Q: What are the two proteins, and how does the starting design sit?

A: The target is a nucleic acid-binding protein from Prevotellaceae, possibly a single domain of it, and the binder is a nanobody. All structures and binding effects here are predicted, not measured.

Target: MSYLEQFKIDLKRLAEGDNVLEYDLDDAYFEAIGAPVVRRGKLRCTLDIHCVGSLFDINFHTKGSVVIPCDICLDDMEQAVDTRDHLTAKLGEGSSDDDNLVFIAENEGILDVAWYIYEFIELSIPLRHVHAPGKCNPAMMKVLEEHSAARSGVGDGDKAVDSRWEALSKIKITE

Starting nanobody: QVQLQESGGGLVQPGGSLRLSCAASGTLSSHGLMGWYRQAPGKERELVASINRRGRTYYAESVEGRFTISRDNVKNTLYLQMNSLKPEDTAMYYCRDPYSDSWGQGTQVTVSS

Co-folded model of the target and the binder:
């Protein structure tokens, strides 16, 4: 059974009322889904699923930490995660503009939660994440100053900056 | 279930540009995480760019600064603007909706003189 099969929930096999599923998430999880931004961590995700007929109210509680680059020095930092998220699944045909409502064909009955869990983790990360004052890697700060000094006054472009800073962090890892 | 259709590929000279489009024939997860992947002959499929629910983007190191992912939520369409194309960008390009585990059929990009 592949690693990701555990995240495929057969909704038709759930009990009426409350169901609980638990997942340990580690670096293998992030690698298996091909995670684009948050690529390392150790977390526990608990799904509390309340089933009434063909309707499933799913509450996610994901707690742990991830490893992401500091937005200033690009060296790795541990980011705590403790997030609660919700999804409603309904067996049957339909569509909705509500991002938190999904329809699952009755003949399939399978809800794959791997990417919902990942996106909830990614969305929980502060837009700006940095080491405590004075805790940035001095060697990385020096490399950063040498490569980006000419960019003073540039717009933030925060989304693209995260990707570029990750690439720069691979240049130098020790001092 | 979603059927995805990529378009916009073709033959282009080095330094050229292409804009790829990914349209859906069903309910697209236009508000969630989506991505562009590519597969060169003999290589594994790799993530090129992604865009999440808040519009936060990620780019593979090999394309950063040259490619731009974007999404039109009204048209339910995902785009990849590829500038300054290099021969190593030659590959079959796929869009993906990971929430429905859907892939498109792909569109070929060939960069050669």
């Amino acid at each position: 059974m592949s690693y990701l099969e555990q995240f495929k929930i057969d909704l038709k096999r759930l009990a009426e009322g409350d169901n609980v599923l638990e997942y340990d998430l580690d670096d293998a999880y992030f690698e298996a889904i091909g995670a684009p931004v948050v690529r390392r961590g150790k977390l526990r995700c608990t799904l509390d699923i309340h089933c009434v007929g063909s309707l499933f109210d799913i509450n996610f509680h994901t707690k742990g930490s991830v490893v992401i680059p500091c937005d200033i020095c690009l060296d790795d930092m541990e980011q705590a995660v403790d997030t609660r998220d919700h999804l409603t699944a309904k067996l049957g045909e339909g569509s909705s503009d509500d991002d938190n409502l999904v329809f699952i064909a009755e003949n399939e009955g399978i809800l794959d939660v791997a990417w919902y869990i990942y996106e909830f983790i990614e969305l929980s990360i502060p837009l700006r994440h940095v080491h405590a004052p004075g805790k940035c890697n001095p060697a990385m700060m020096k490399v950063l100053e040498e490569h980006s000094a000419a960019r003073s006054g540039v717009g933030d472009g925060d989304k693209a900056v995260d990707s570029r800073w990750e690439a720069l962090s691979k240049i130098k890892i020790t001092e | 279930q979603v059927q995805l259709q990529e378009s916009g590929g073709g033959l282009v000279q080095p330094g050229g540009s292409l804009r790829l489009s990914c349209a859906a024939s069903g309910t697209l997860s236009s508000h969630g995480l989506m991505g562009w992947y590519r597969q060169a002959p003999g290589k594994e499929r790799e993530l090129v760019a992604s865009i999440n629910r808040r519009g936060r983007t990620y780019y593979a190191e090999s394309v950063e600064g040259r490619f731009t992912i974007s999404r039109d939520n009204v048209k339910n369409t995902l785009y990849l603007q590829m500038n300054s194309l290099k021969p190593e960008d030659t590959a079959m390009y796929y869009c993906r909706d990971p929430y429905s585990d859907s892939w498109g059929q792909g569109t070929q990009v060939t960069v050669s003189s």

Numbering runs sequentially along each chain, without an antibody scheme. The nanobody lies against a target helix bearing W115, Y116, Y118, E119, E122 and L123, which it meets with L33 in CDR1, N52, R53 and R54 in CDR2, and P98 and Y99 in CDR3. Around that patch, binder L47, S50 and Y58 rest on the target loop at P36, while binder H31 hydrogen-bonds to target D99.

Q: What does L28T, in CDR1, do?

A: Predicted binding is improved. Neither leucine nor the smaller, polar threonine makes a steady target contact, so the cause is unclear. The pose shifts, with binder L33 gaining packing on target E119 and binder Y58 leaving target P36. This mutant becomes the best design so far.

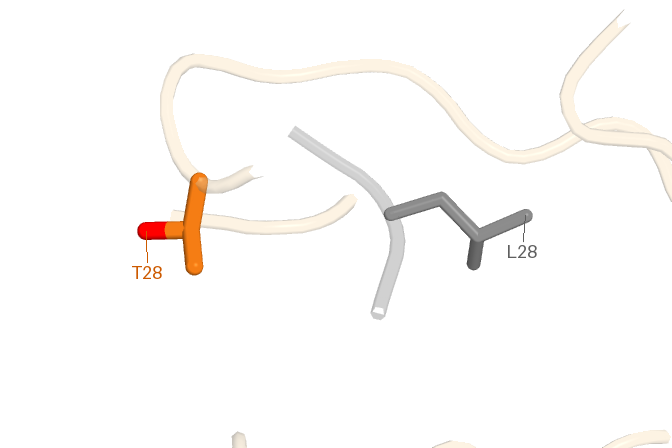
L28T, with the old binder laid onto the new pose, the old side chain gray and the new one orange; target residues, blue in close-ups, are too distant to appear here. Only one of the repeated predictions is pictured each time, with dashes for its possible hydrogen bonds; the text counts only contacts that most of the models share.

Q: How does R53T, in CDR2, compare with that?

A: It is computed to be unfavorable. The arginine forms a salt bridge with target E119, packs on L123 and hydrogen-bonds to the backbone of target D99. Threonine still hydrogen-bonds to E119 but loses those three interactions, and binder L33 stops packing on E119. Length and positive charge probably both matter here.

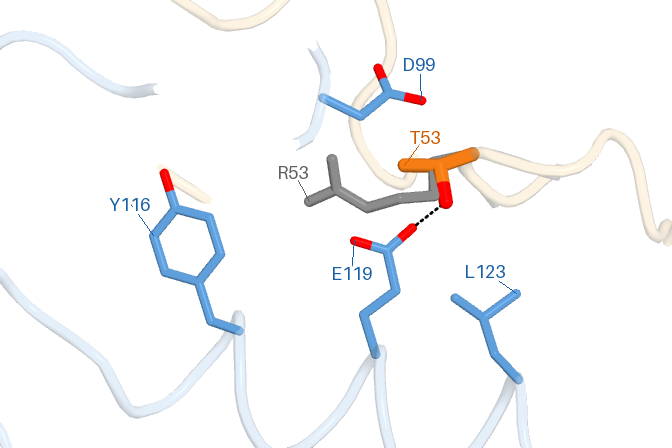
R53T beside target D99, Y116, E119 and L123.

Q: And R56F, in the same loop?

A: That brings a large predicted loss. The arginine hydrogen-bonds to the backbone of target I125 and lies against L127. Phenylalanine cannot make that bond, and its rigid ring may fit poorly, but the mutant has no reliable pose to inspect.

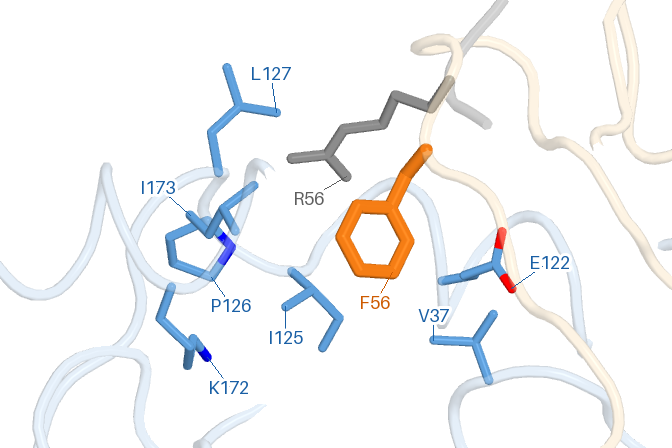
R56F with target residues including I125, P126 and L127.

Q: What about its neighbor, T57Q?

A: Predicted binding is essentially unchanged. Neither side chain engages the target steadily. Binder R54 and R56 gain hydrogen bonds to the target backbone at L123 and L127, respectively, without a net benefit, so T57 stays.

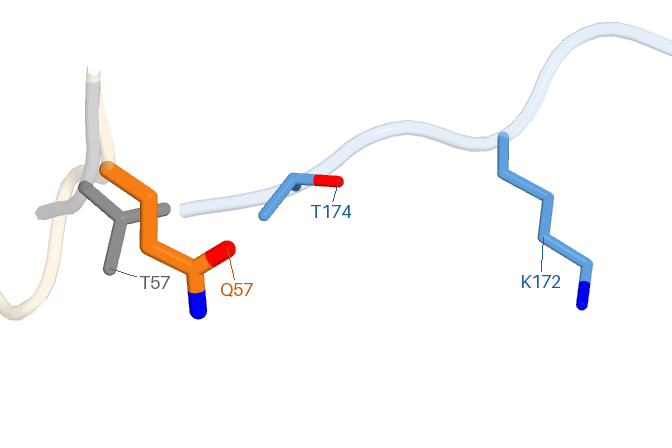
T57Q near target K172 and T174.

Q: What happens with H31Y+I51S+Y58D+R96I, spanning all three CDRs?

A: Predicted binding is sharply reduced, and the pose becomes uncertain. Before the change, binder H31 bonds to target D99, Y58 packs on target V37, R96 grazes the target near W115, and I51 has no steady contact. Putting aspartate against the nonpolar V37 could be costly, but the four effects cannot be separated.

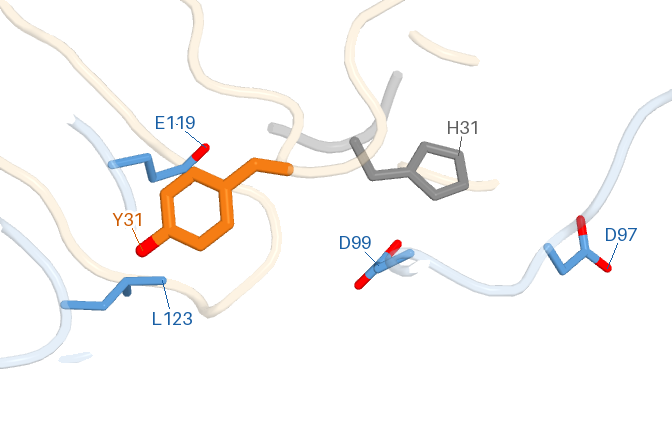
H31Y laid onto the earlier pose, with target D97, D99, E119 and L123.

Q: How does H31Y+L33K+R54W+R56Y fare?

A: It is computed to be strongly unfavorable, with no dependable pose. Binder L33 sits among target P36, W115, Y118 and E119, a largely nonpolar setting where lysine's charge may be hard to bury. The other replacements put aromatic rings where the binder meets target D99, L123 and L127. Any of them could contribute.

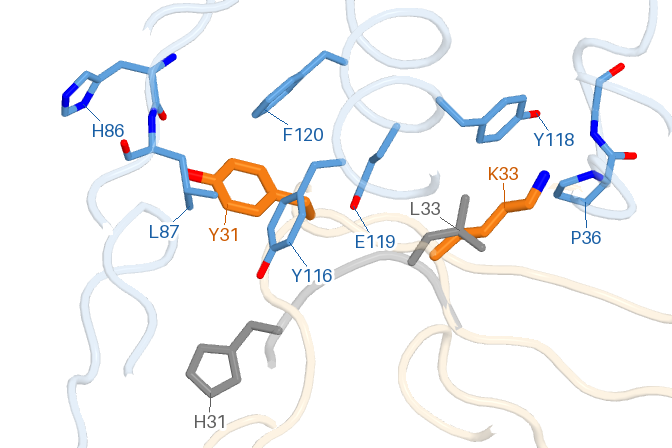
L33K and H31Y laid onto the earlier pose, with target residues including P36, Y118 and E119.

Q: What does P98A+Y99H do in CDR3?

A: The pair gives a predicted loss. Binder P98 and Y99 both pack on target W115, and Y99 also lies against Y116 and hydrogen-bonds to E119. Alanine and histidine offer less nonpolar surface, which may loosen this patch, though the model cannot place the mutant with confidence.

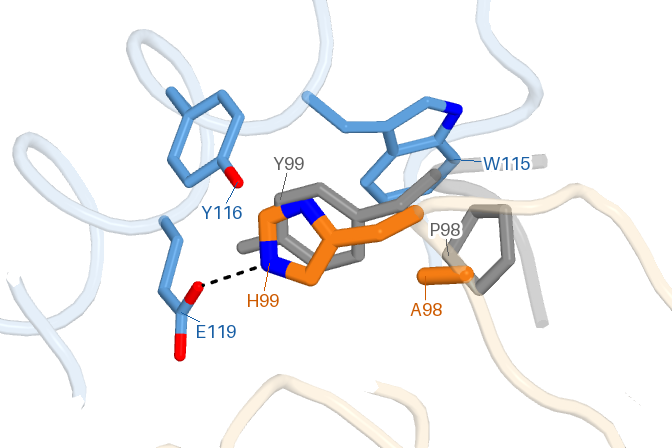
P98A and Y99H beside target W115, Y116 and E119.

Q: And Y99R alone?

A: Predicted binding is reduced. Arginine keeps the packing on target Y116 but gives up the tyrosine's contacts with W115 and E119. The pose shifts, and binder L33 and R53 also lose contacts with E119. Despite the nearby glutamate, this position seems to prefer nonpolar packing to a positive charge.

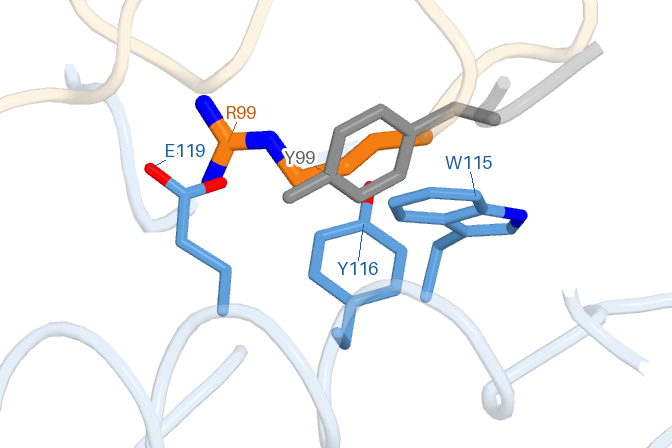
Y99R beside target W115, Y116 and E119.

Q: What comes of S29L+Y58I?

A: A large predicted loss, with no trustworthy pose. Binder S29 has no steady contact, while Y58 packs on target V37. Isoleucine is hydrophobic too, but its branched shape may suit that spot poorly. The contacts do not settle which replacement is responsible.

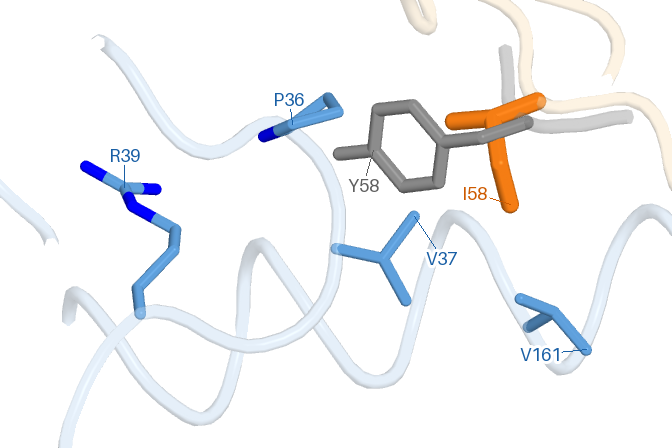
Y58I with target P36, V37, R39 and V161.

Q: How does R53H do?

A: This replacement is computed to be strongly unfavorable, and the binder's placement is uncertain. Histidine is shorter than arginine and mostly uncharged at neutral pH, so it probably cannot maintain the salt bridge to target E119 while reaching L123. That agrees with the threonine result.

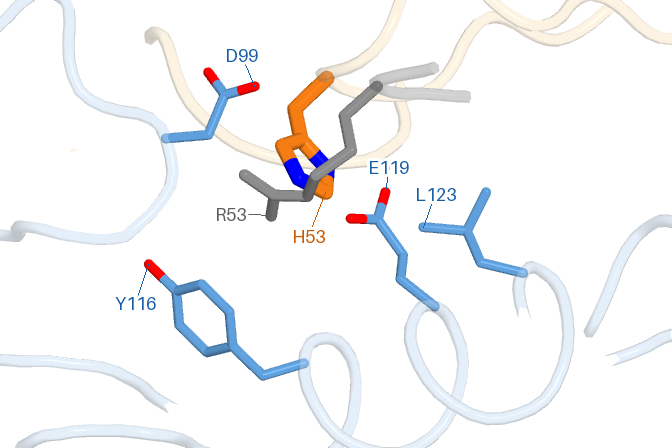
R53H beside target D99, Y116, E119 and L123.

Q: What about T57M+Y99D?

A: Predicted binding is greatly reduced, and no clear pose emerges. Binder T57 has no steady contact to lose. Aspartate, however, removes the ring that packs on target W115 and Y116 and could repel target E119. That makes it the likelier cause, although it is not tested alone.

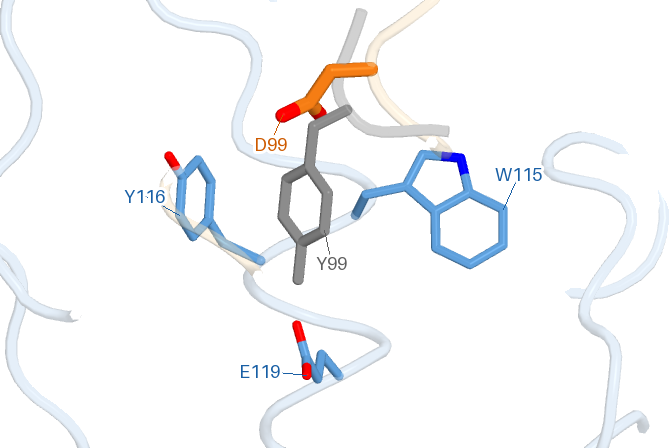
Y99D laid onto the earlier pose, with target W115, Y116 and E119.

Q: And H31N+N52F+R53H+P98A?

A: The combination gives a large predicted loss and no reliable pose. It includes R53H, already strongly unfavorable in its own prediction. Phenylalanine also cannot make binder N52's hydrogen bond to target E122, and the other two replacements alter residues touching target D99 and W115. Their separate costs are unknown.

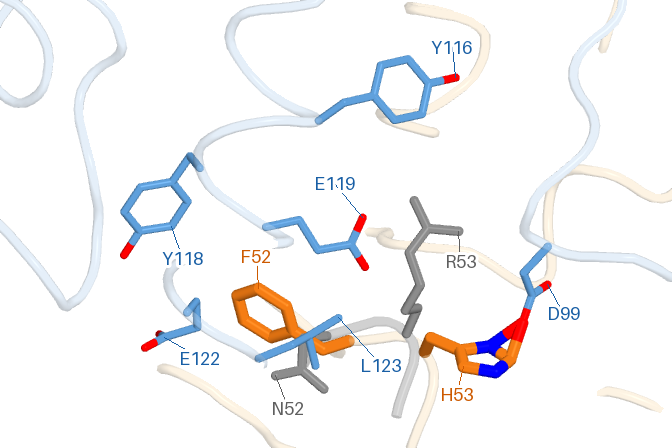
R53H and N52F with target residues including E119, E122 and L123.

Q: What is the effect of R96K+P98S?

A: Predicted binding is much reduced, and the pose is in doubt. Binder R96 only brushes target I33, G34 and W115, and lysine preserves its charge. Serine removes the proline ring that rests on W115 and may make CDR3 more flexible, but either replacement could matter.

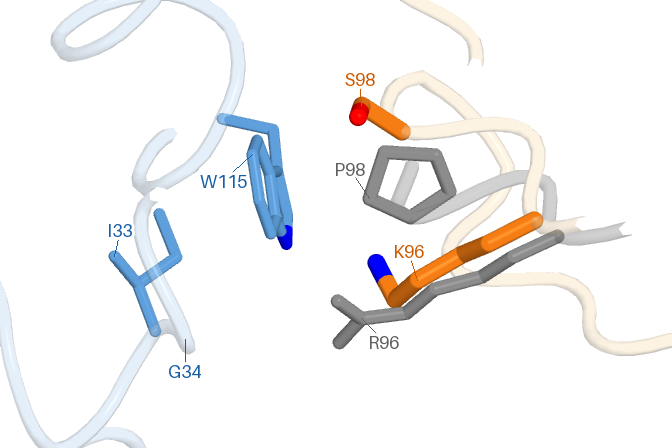
R96K and P98S near target I33, G34 and W115.

Q: How about H31K+L33I, both in CDR1?

A: They give a large predicted gain. Lysine loses histidine's hydrogen bond to target D99 and only skims target D97 and D99, though its charge may complement that acidic loop. Isoleucine keeps the packing on target W115 and E119 and the backbone hydrogen bond to E119, while dropping P36 and Y118. The contacts alone do not explain the gain, and neither replacement can be credited separately. Both carry forward, with L28T, in the best design so far.

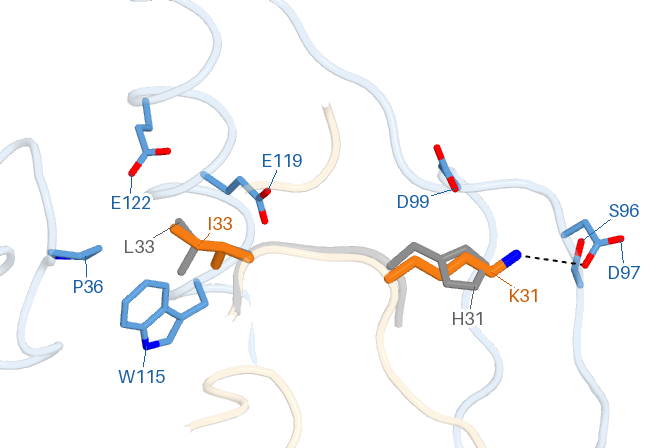
H31K and L33I with target residues including D97, D99, W115 and E119.

Q: What does R56D+Y58S+Y99L+S100R do on that background?

A: The set is computed to be favorable. Binder D56 gives up arginine's hydrogen bonds to the target backbone at I125 and P126 and hardly reaches L127. Binder S58 trades packing on target V37 for a hydrogen bond to the P36 backbone. Leucine at 99 loses tyrosine's hydrogen bonds but still packs on target W115 and Y116, consistent with a nonpolar preference. Position 100 has no steady contact before or after.

The pose also shifts, so binder T28 now packs on and hydrogen-bonds to target D97, and binder I33 meets target Y118. The gain belongs to the group, and all four are kept. Since R56 is dispensable here, the predicted loss with R56F may owe more to the ring than to the missing arginine.

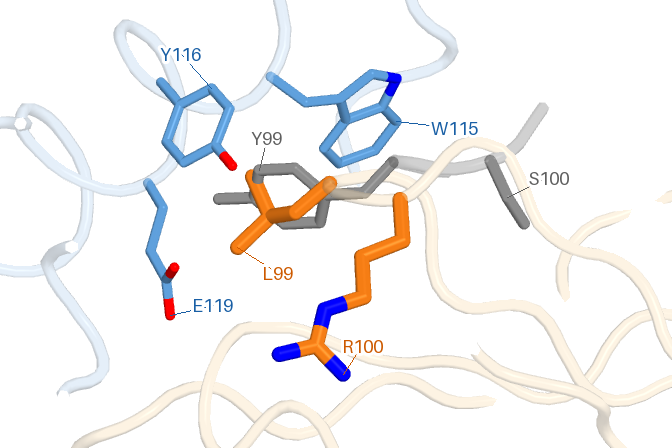
Y99L and S100R near target W115, Y116 and E119.

Q: Which design is best overall?

A: That last mutant, L28T+H31K+L33I+R56D+Y58S+Y99L+S100R relative to the start. Its predicted binding is greatly improved over the starting design, and its interface is modelled with confidence.

Final nanobody: QVQLQESGGGLVQPGGSLRLSCAASGTTSSKGIMGWYRQAPGKERELVASINRRGDTSYAESVEGRFTISRDNVKNTLYLQMNSLKPEDTAMYYCRDPLRDSWGQGTQVTVSS

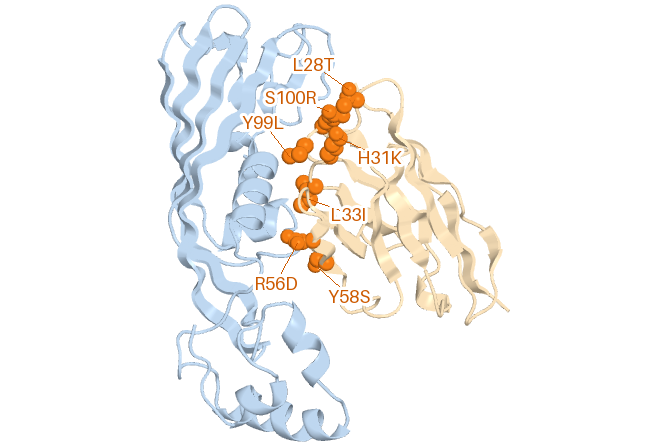
The whole final complex, with the target pale blue, the binder pale orange and side chains that differ from the start as orange spheres.

Q: So what does this target want from a binder?

A: The predictions favor nonpolar side chains against the helix's aromatic residues: binder I33 on target W115 and Y118, P98 on W115, and leucine or tyrosine at 99 on W115 and Y116. They favor polar partners for its glutamates, most clearly R53 for target E119, alongside N52 for E122.

At the edges of the final model, binder R54 bonds to the target backbone at L123 and I125, and T28 and K31 meet the acidic loop at target D97 and D99. Binder L47 and S50 rest on target P36, while the small, polar S58 bonds to its backbone.

The predictions argue against shortening R53, or placing phenylalanine at 56 or arginine at 99. Less certainly, because the evidence comes from combined replacements, they disfavor losing P98, lysine at 33, and histidine or aspartate at 99.